The target was a DUF3253 domain-containing protein from Roseovarius sp.

Target sequence: MARYLWAMSVTRERIAEEVVRLCEARGPGKTVCPSEVARALEAGEAAWRALMPEVREVAVALAREGRIAVYRKGRVVSDPEAGGPIRLGLPRG

Starting nanobody (VHH), numbered sequentially along the chain: QVQLVESGGGSVQPGESLRLSCQASGRISNLVSMAWYRQAPGKQRELVARISTEGQIAYGDSAWGRFTISRDNTRNTVYLQMTSLNVEDTAVYYCNGVFRKVPGSLNFDDYWGRGTQVTVSS

A model of the two together, with the target as the first chain:
């Protein structure tokens, strides 16, 4: 498959690192759109859009671990199961 | 194989305080976070507070400014100190434990306690 190298270079660990990096860079009280994470990891629109489901899954895993928090309409959510926009940020402690 | 046991629930009047405890036991070496959730009748379960084994804390909107989550020295027990309780805080409070399935992975198992009732009524 032409994208074998891409799959190898964009692991769940890489996604997790980028999520944390962007949330930390954005700072407390502010949030990052999941597409910002995807675009930081993949240059082409088709490629970063294809990464979006994995970015969402990794973000939810990081939130369950307590490393970040998931927000919807400015509120912390614990179960972002349904579709719809979410944002990512540092936990509000 | 993992047990989470809540305690400290009860009936109180508005303005009073309660301290909930949750003790994790069994095979807990892969624990990564513990949390308090609550569910009032007819409502969806909501996050109250989470604390990671690395000490990171997240409060839900309902807890902000009134509740404090903490861990003991062994990190097997978490507490929820609830102050300024009001009738809207009436719910079953559940302990949640999140465990890594495989070292280094982002795949987790959730374990839940049976819950402890908190009732605030005048």

All structures and binding outcomes here were computed; none was measured.

## Round 1: S52W + Y59T

In the binder's CDR2, S52 grazed target E65 and G66, while Y59 lay against target G93 and shared a backbone-to-backbone hydrogen bond with target R92. Carrying S52W + Y59T, the binder was predicted to bind far worse than the baseline, at this point the starting design. No reliable pose emerged. Tryptophan may have been too bulky so near the target, but neither mutation was tested alone.

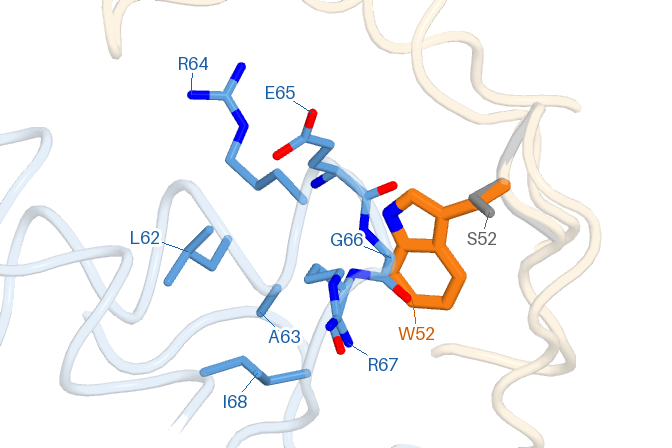
S52W overlaid on the baseline pose near target E65 and G66, with the old side chain gray, the new one orange and target residues blue. Only one of the repeated predictions is pictured each time, with dashes for its possible hydrogen bonds; the text goes by what most predictions agree on, which may be fewer bonds.

## Round 2: A58V + L106F

Binder A58 in CDR2 rested on target P91, and binder L106 in CDR3 on target V58. After A58V + L106F, predicted affinity was lower. The valine still touched only P91, while the phenylalanine met target R12, E13, A16 and A61. The rigid ring perhaps suited this helical surface poorly, though the valine could also have been responsible.

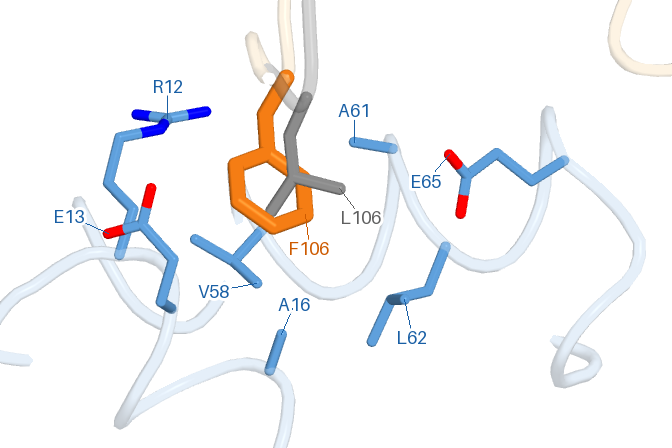
L106F among target R12, E13, A16, V58 and A61.

## Round 3: D110N

Binder D110 in CDR3 formed a salt bridge with target R64. In the D110N variant, the modelled interaction was greatly weakened, and the binder could not be placed with confidence. Asparagine is about the size of aspartate but neutral, which suggests that the negative charge facing R64 was what mattered.

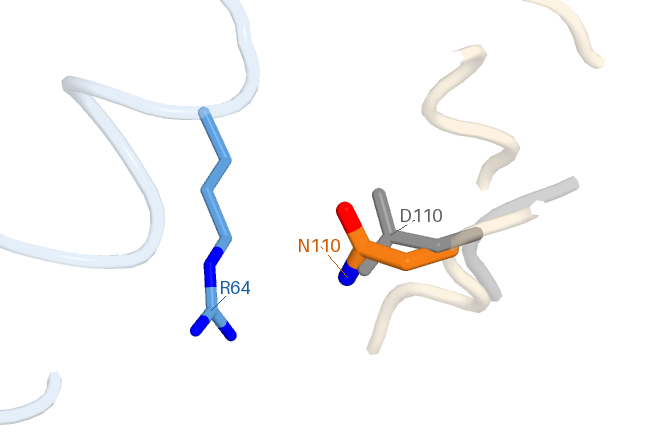
D110N beside target R64.

## Round 4: S33R + Y59W

Binder S33 in CDR1 hydrogen-bonded to the target's R64 backbone and touched its E65; binder Y59 met target R92 and G93. Against the baseline, S33R + Y59W lost heavily on predicted affinity and gave no dependable pose. A long arginine may not fit where serine sat so close to the target backbone, although the tryptophan confounded the comparison.

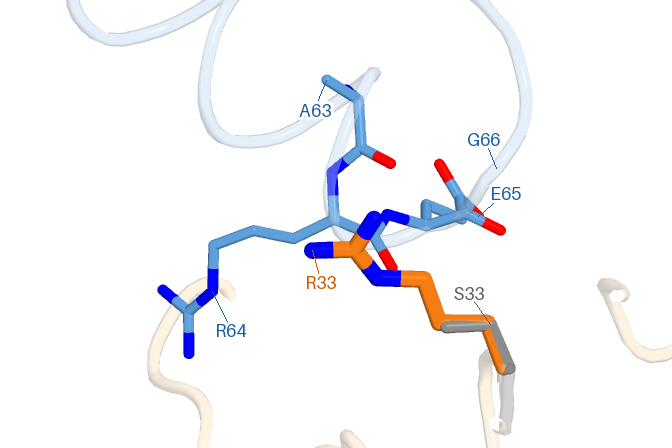
S33R superimposed on the baseline pose near target R64 and E65.

## Round 5: L106V + N107L

Binder L106 leaned on target V58, and its neighbour N107 only brushed target R12. Given L106V + N107L, computed binding dropped sharply, leaving the pose uncertain. The shorter valine might have fallen short of the target helices, or replacing the polar asparagine might have disturbed CDR3.

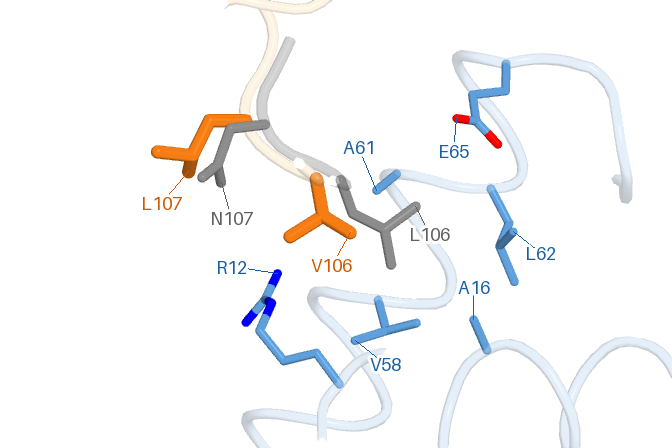
L106V + N107L near target R12, A16 and V58.

## Round 6: Q56Y + I57S

In the binder's CDR2, Q56 lay against target R67 and I57 against target G93. With Q56Y + I57S, the binder was expected to bind much like the baseline, so neither mutation was kept. The tyrosine maintained the R67 contact, while the serine only skimmed target P91, R92 and G93. The isoleucine side chain probably contributed little, unless the tyrosine made up for it.

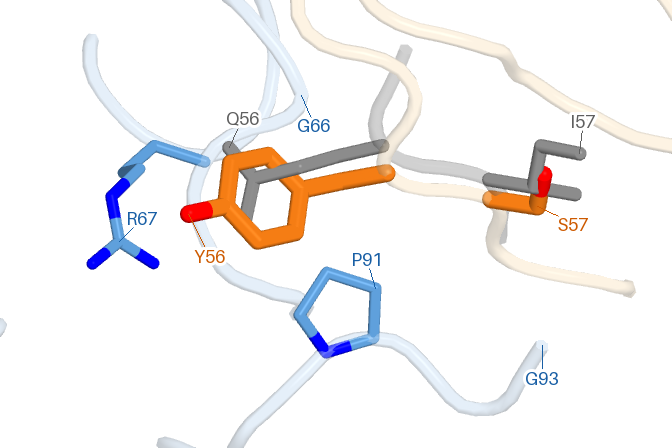
Q56Y + I57S with target R67, P91 and G93.

## Round 7: S52D + R100K

Binder S52 sat at the fringe of target E65 and G66, and binder R100 in CDR3 formed a salt bridge with that same glutamate. Carrying S52D + R100K, the binder was severely impaired in predicted binding, with no trustworthy pose. The aspartate could have been repelled by E65, and lysine, though still positive, may not have reproduced arginine's geometry.

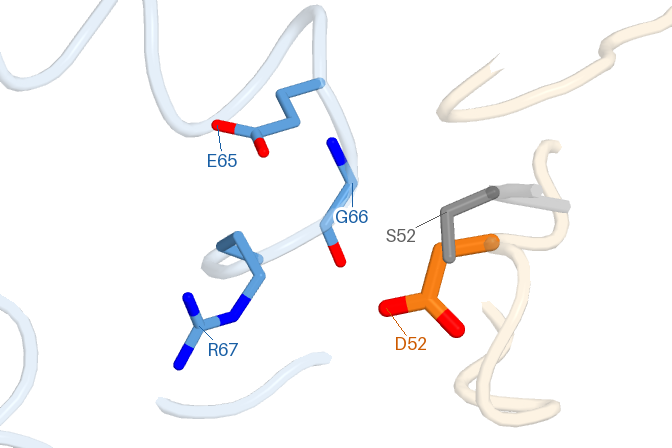
S52D near target E65, G66 and R67.

## Round 8: S105K

Binder S105 in CDR3 had no consistent contact with the target. After S105K, computed affinity was higher, and this variant became the baseline. The lysine came just within reach of target E13. Attraction between opposite charges is a plausible reason, since it does not require tight packing, but no salt bridge was seen.

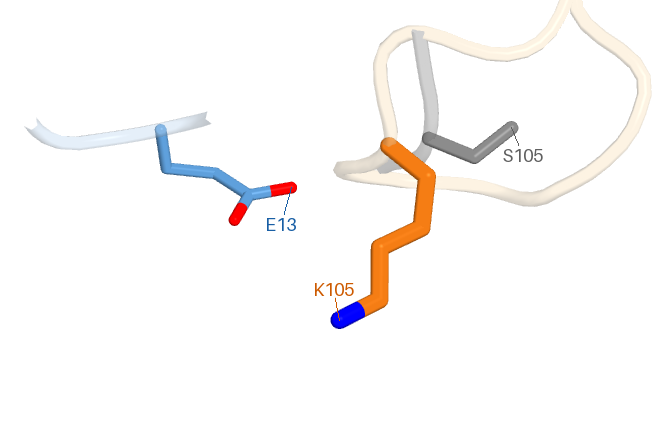
S105K and target E13.

## Round 9: V32I + L106E

Binder V32 in CDR1 rested on target E65, and in the new baseline the backbone of binder L106 hydrogen-bonded to target R12. In the V32I + L106E variant, the predicted interaction was much weakened and no clear pose was found. Glutamate seems ill suited to a partly nonpolar patch beside target E13, though the larger residue at binder position 32 may also have hurt.

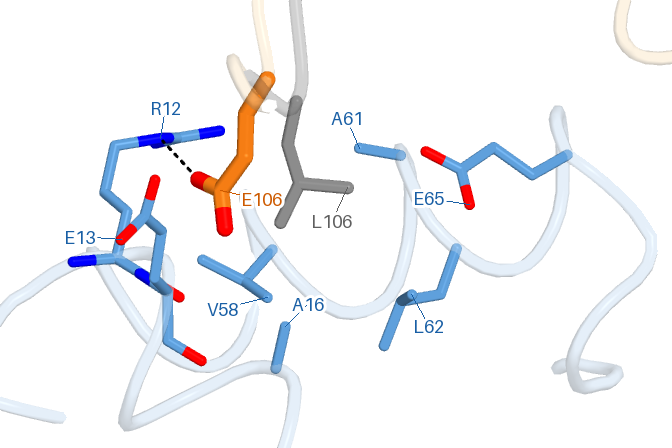
L106E facing target R12, E13, A16 and V58.

## Round 10: A58L + F108Y

Binder A58 touched only target P91, while binder F108 in CDR3 lay across target A61 and E65. Against the baseline, A58L + F108Y won on predicted affinity, and both were carried forward alongside S105K.

The leucine reached target A69 and V76 as well as P91, and the tyrosine kept the ring's contacts while adding a hydrogen bond to E65. Elsewhere, binder D61 gained a salt bridge with target R92 and a hydrogen bond to the target's V76 backbone, and binder L106 settled against target R12. Better filling of a hydrophobic patch and a new hydroxyl for the glutamate could each have helped.

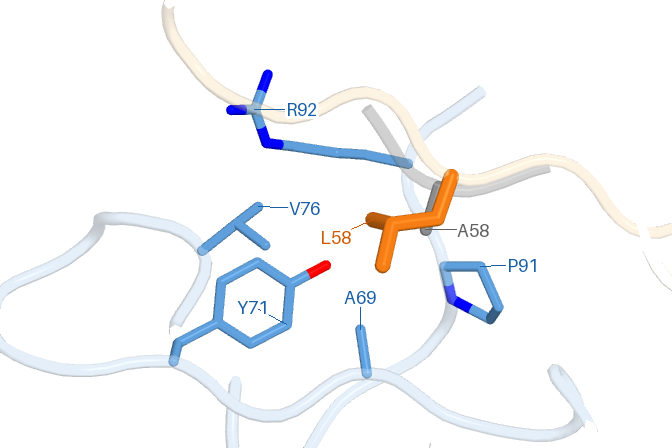
A58L with target A69, V76 and P91.

## Round 11: G104R

Binder G104 in CDR3 made no lasting target contact. Given G104R, modelled binding stayed about level, and the mutation was not adopted. The arginine grazed target E13, and binder D61 lost its hydrogen bond to target V76. With binder K105 already present, another positive charge perhaps had little to add.

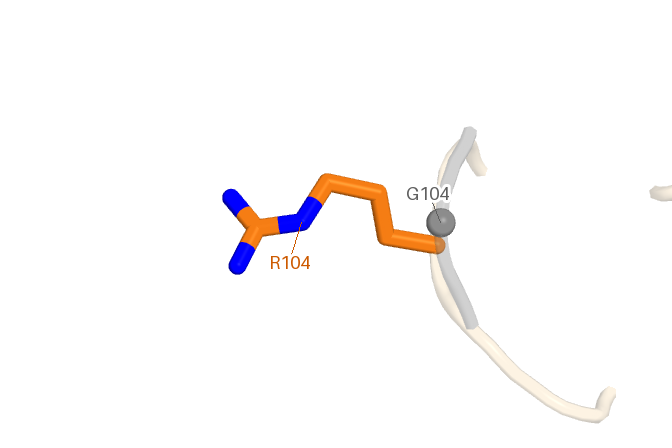
G104R, with no target residue close enough to be drawn.

## Round 12: S33N + Q56Y

Binder S33 hydrogen-bonded to the target's R64 backbone and touched its E65; binder Q56 now both lay against target R67 and bonded to its backbone. As for S33N + Q56Y, predicted binding roughly matched the baseline, which stayed in place.

The asparagine kept only the R64 bond, and the tyrosine only the packing against R67. Binder Y108 gained contact with target R64, while binder R50 lost its hydrogen bond to that residue and binder V98 its packing. These shifts may have roughly cancelled.

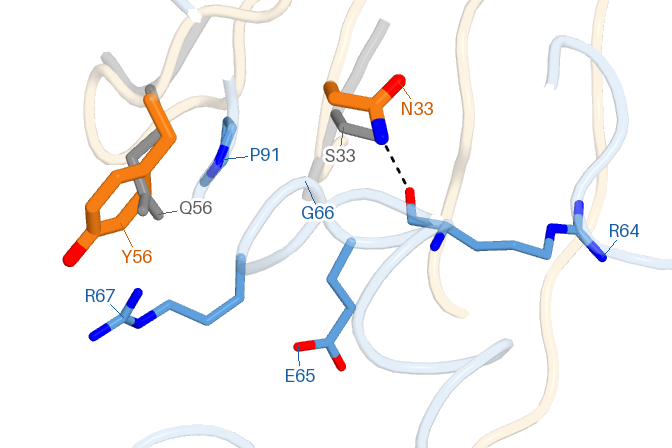
S33N + Q56Y along target R64, E65, G66 and R67.

## Round 13: L58Y + Y59K

Binder L58 covered target A69, V76 and P91, while binder Y59 paired backbones with target R92 and touched target G93. Carrying L58Y + Y59K, the binder was badly impaired in computed binding.

The new tyrosine added target I68 to the leucine's contacts, and the lysine kept the R92 bond but left G93. Binder I57 lost a backbone hydrogen bond with target G93, and binder D61 lost its links to target V76 and R92. The larger ring may have pried this edge apart, or the lysine's charge may have been unwelcome near R92.

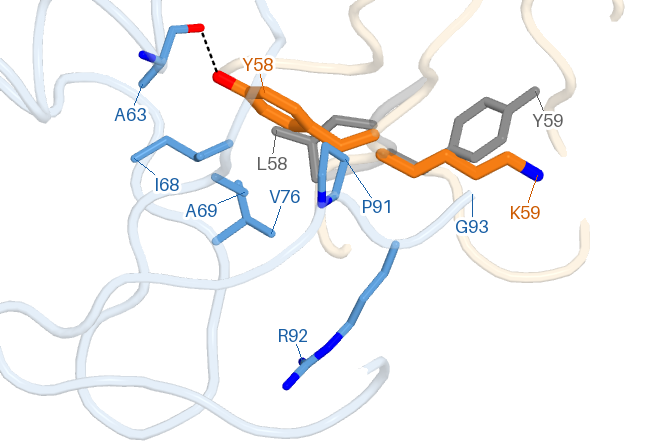
L58Y + Y59K with target I68, A69, V76, P91 and R92.

## Round 14: V98F

Binder V98 in CDR3 sat against target R64. After V98F, predicted affinity was far lower. The phenylalanine touched target A61 as well as R64, binder Y37 met target S78, and the binder's L106 backbone bonded to target E13. However, binder R50 ended up near the like-charged target R64, binder S33 left target E65, and binder I57 left target G93. The extra bulk probably shifted the interface, costing more than the new contacts returned.

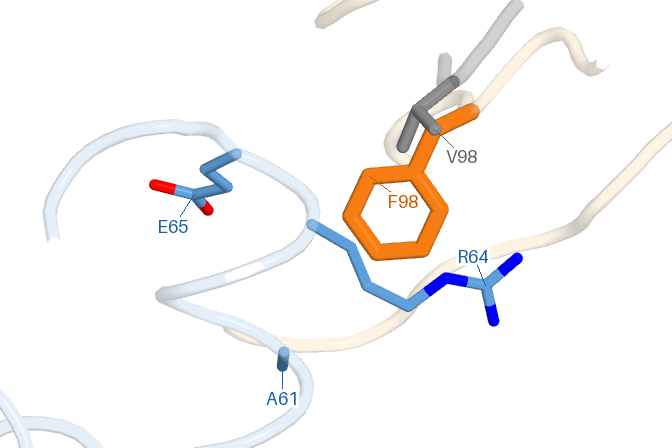
V98F beside target A61, R64 and E65.

## Round 15: V32N + L106Q

Binder V32 touched target E65; binder L106 lay against target R12 and V58, its backbone bonded to R12. In the V32N + L106Q variant, the modelled interaction was drastically weakened, with no convincing pose. Both mutations replaced hydrocarbon side chains with polar amides, so lost nonpolar packing at either site is a reasonable guess.

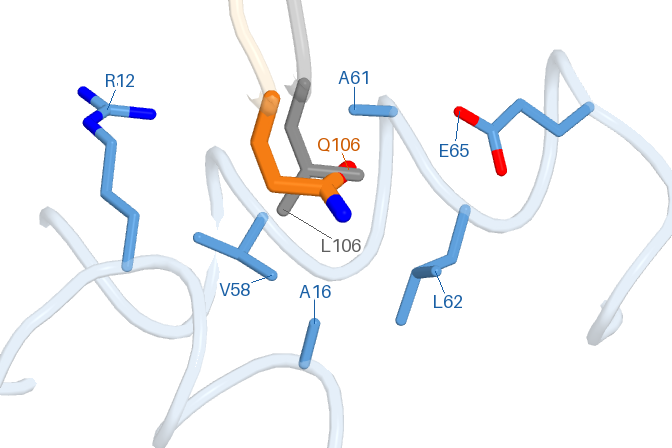
L106Q near target R12, A16 and V58.

## Round 16: Q56Y + L106I

Binder Q56 touched target R67 and bonded to its backbone, while binder L106 engaged target R12 and V58. Against the baseline, Q56Y + L106I came out ahead on predicted affinity, and both mutations were kept.

The tyrosine lay on R67 without the hydrogen bond. The isoleucine packed against target E13 and A16, its backbone bonding to R12 and E13. Binder S52 settled onto target G66, although binder E54 approached the like-charged target E65 and binder D61 lost its bond to target V76. Since Q56Y had appeared in two ties, a reseating of CDR3 by isoleucine is a tempting explanation, but no variant isolated it.

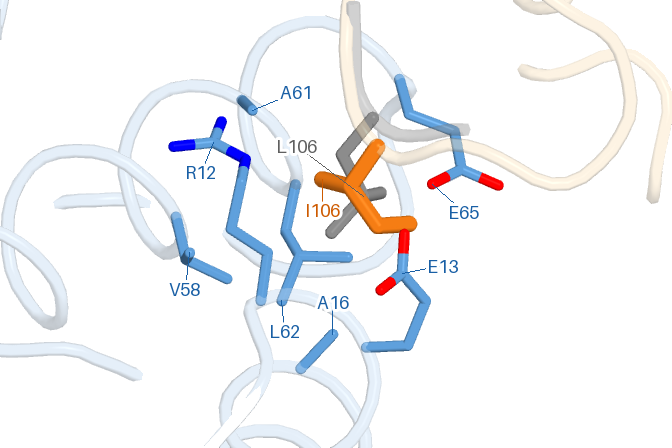
L106I with target R12, E13 and A16.

## Round 17: N30D + E54K

Binder N30 in CDR1 had no stable target contact, and binder E54 in CDR2 sat near target E65, negative beside negative. Given N30D + E54K, expected binding held roughly steady, and the baseline was retained. Neither new residue contacted the target consistently. The repulsion may have been minor, or the added aspartate may have offset its removal.

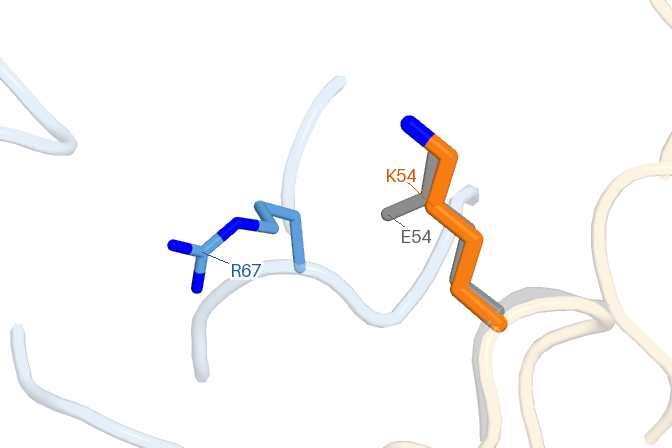
E54K near target R67.

## Round 18: Y59A

Binder Y59 shared a backbone hydrogen bond with target R92 and rested on target G93. With Y59A, the binder was predicted to bind about as tightly as the baseline, so the tyrosine stayed. Alanine preserved both contacts, suggesting that this position worked mainly through its backbone. Loss of the tyrosine ring alone therefore probably did not explain rounds 1, 4 and 13.

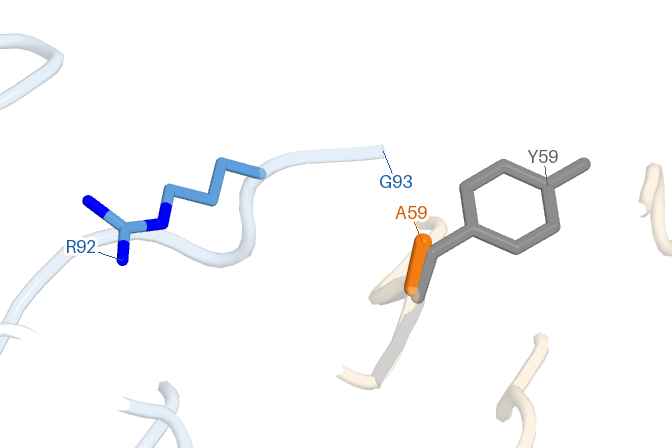
Y59A beside target R92 and G93.

## The resulting design

The best design came from round 16 and carried Q56Y + A58L + S105K + L106I + F108Y. It was predicted to bind far better than the starting nanobody, with a confidently modelled interface.

Final sequence: QVQLVESGGGSVQPGESLRLSCQASGRISNLVSMAWYRQAPGKQRELVARISTEGYILYGDSAWGRFTISRDNTRNTVYLQMTSLNVEDTAVYYCNGVFRKVPGKINYDDYWGRGTQVTVSS

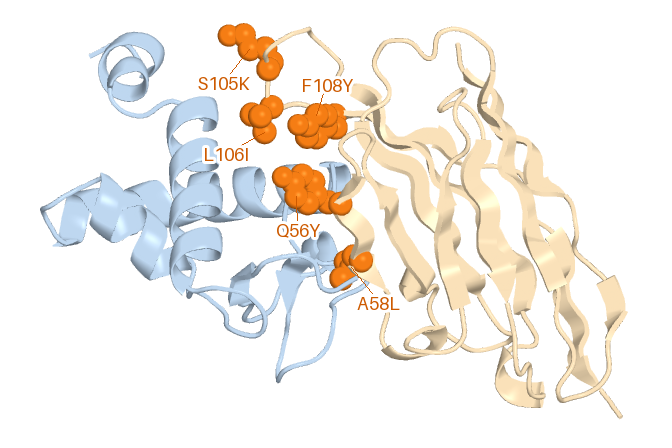
The whole final complex, with the target pale blue, the binder pale orange and side chains that differ from the start as orange spheres.

The predictions favor a binder that surrounds target R64 and E65. The clearest requirement was a negative charge at binder position 110 to pair with R64. Around it, the binder used a small polar residue at 33 and arginine at 50 to bond to the target backbone, compact valines at 32 and 98, and a tyrosine at 108 that both packed and hydrogen-bonded.

On one flank, the favored binder had leucine at 58 over target A69, V76 and P91, backbone bonds from 57 and 59 to target G93 and R92, and aspartate at 61 pairing with target R75 and R92. On the other, it had lysine at 105 near target E13 and isoleucine at 106 against target E13 and A16. Of the retained mutations, only S105K was tested alone. Binder positions 56, 57 and 59 tolerated some side-chain change.

The predictions argue most directly against neutralizing binder position 110 or putting a large ring at 98. Less certainly, because those mutations came in pairs, they disfavor tryptophan or aspartate at 52, arginine at 33, tyrosine at 58, and polar, shorter or aromatic replacements at 106. Extra contacts are worth judging alongside what they displace elsewhere in the interface.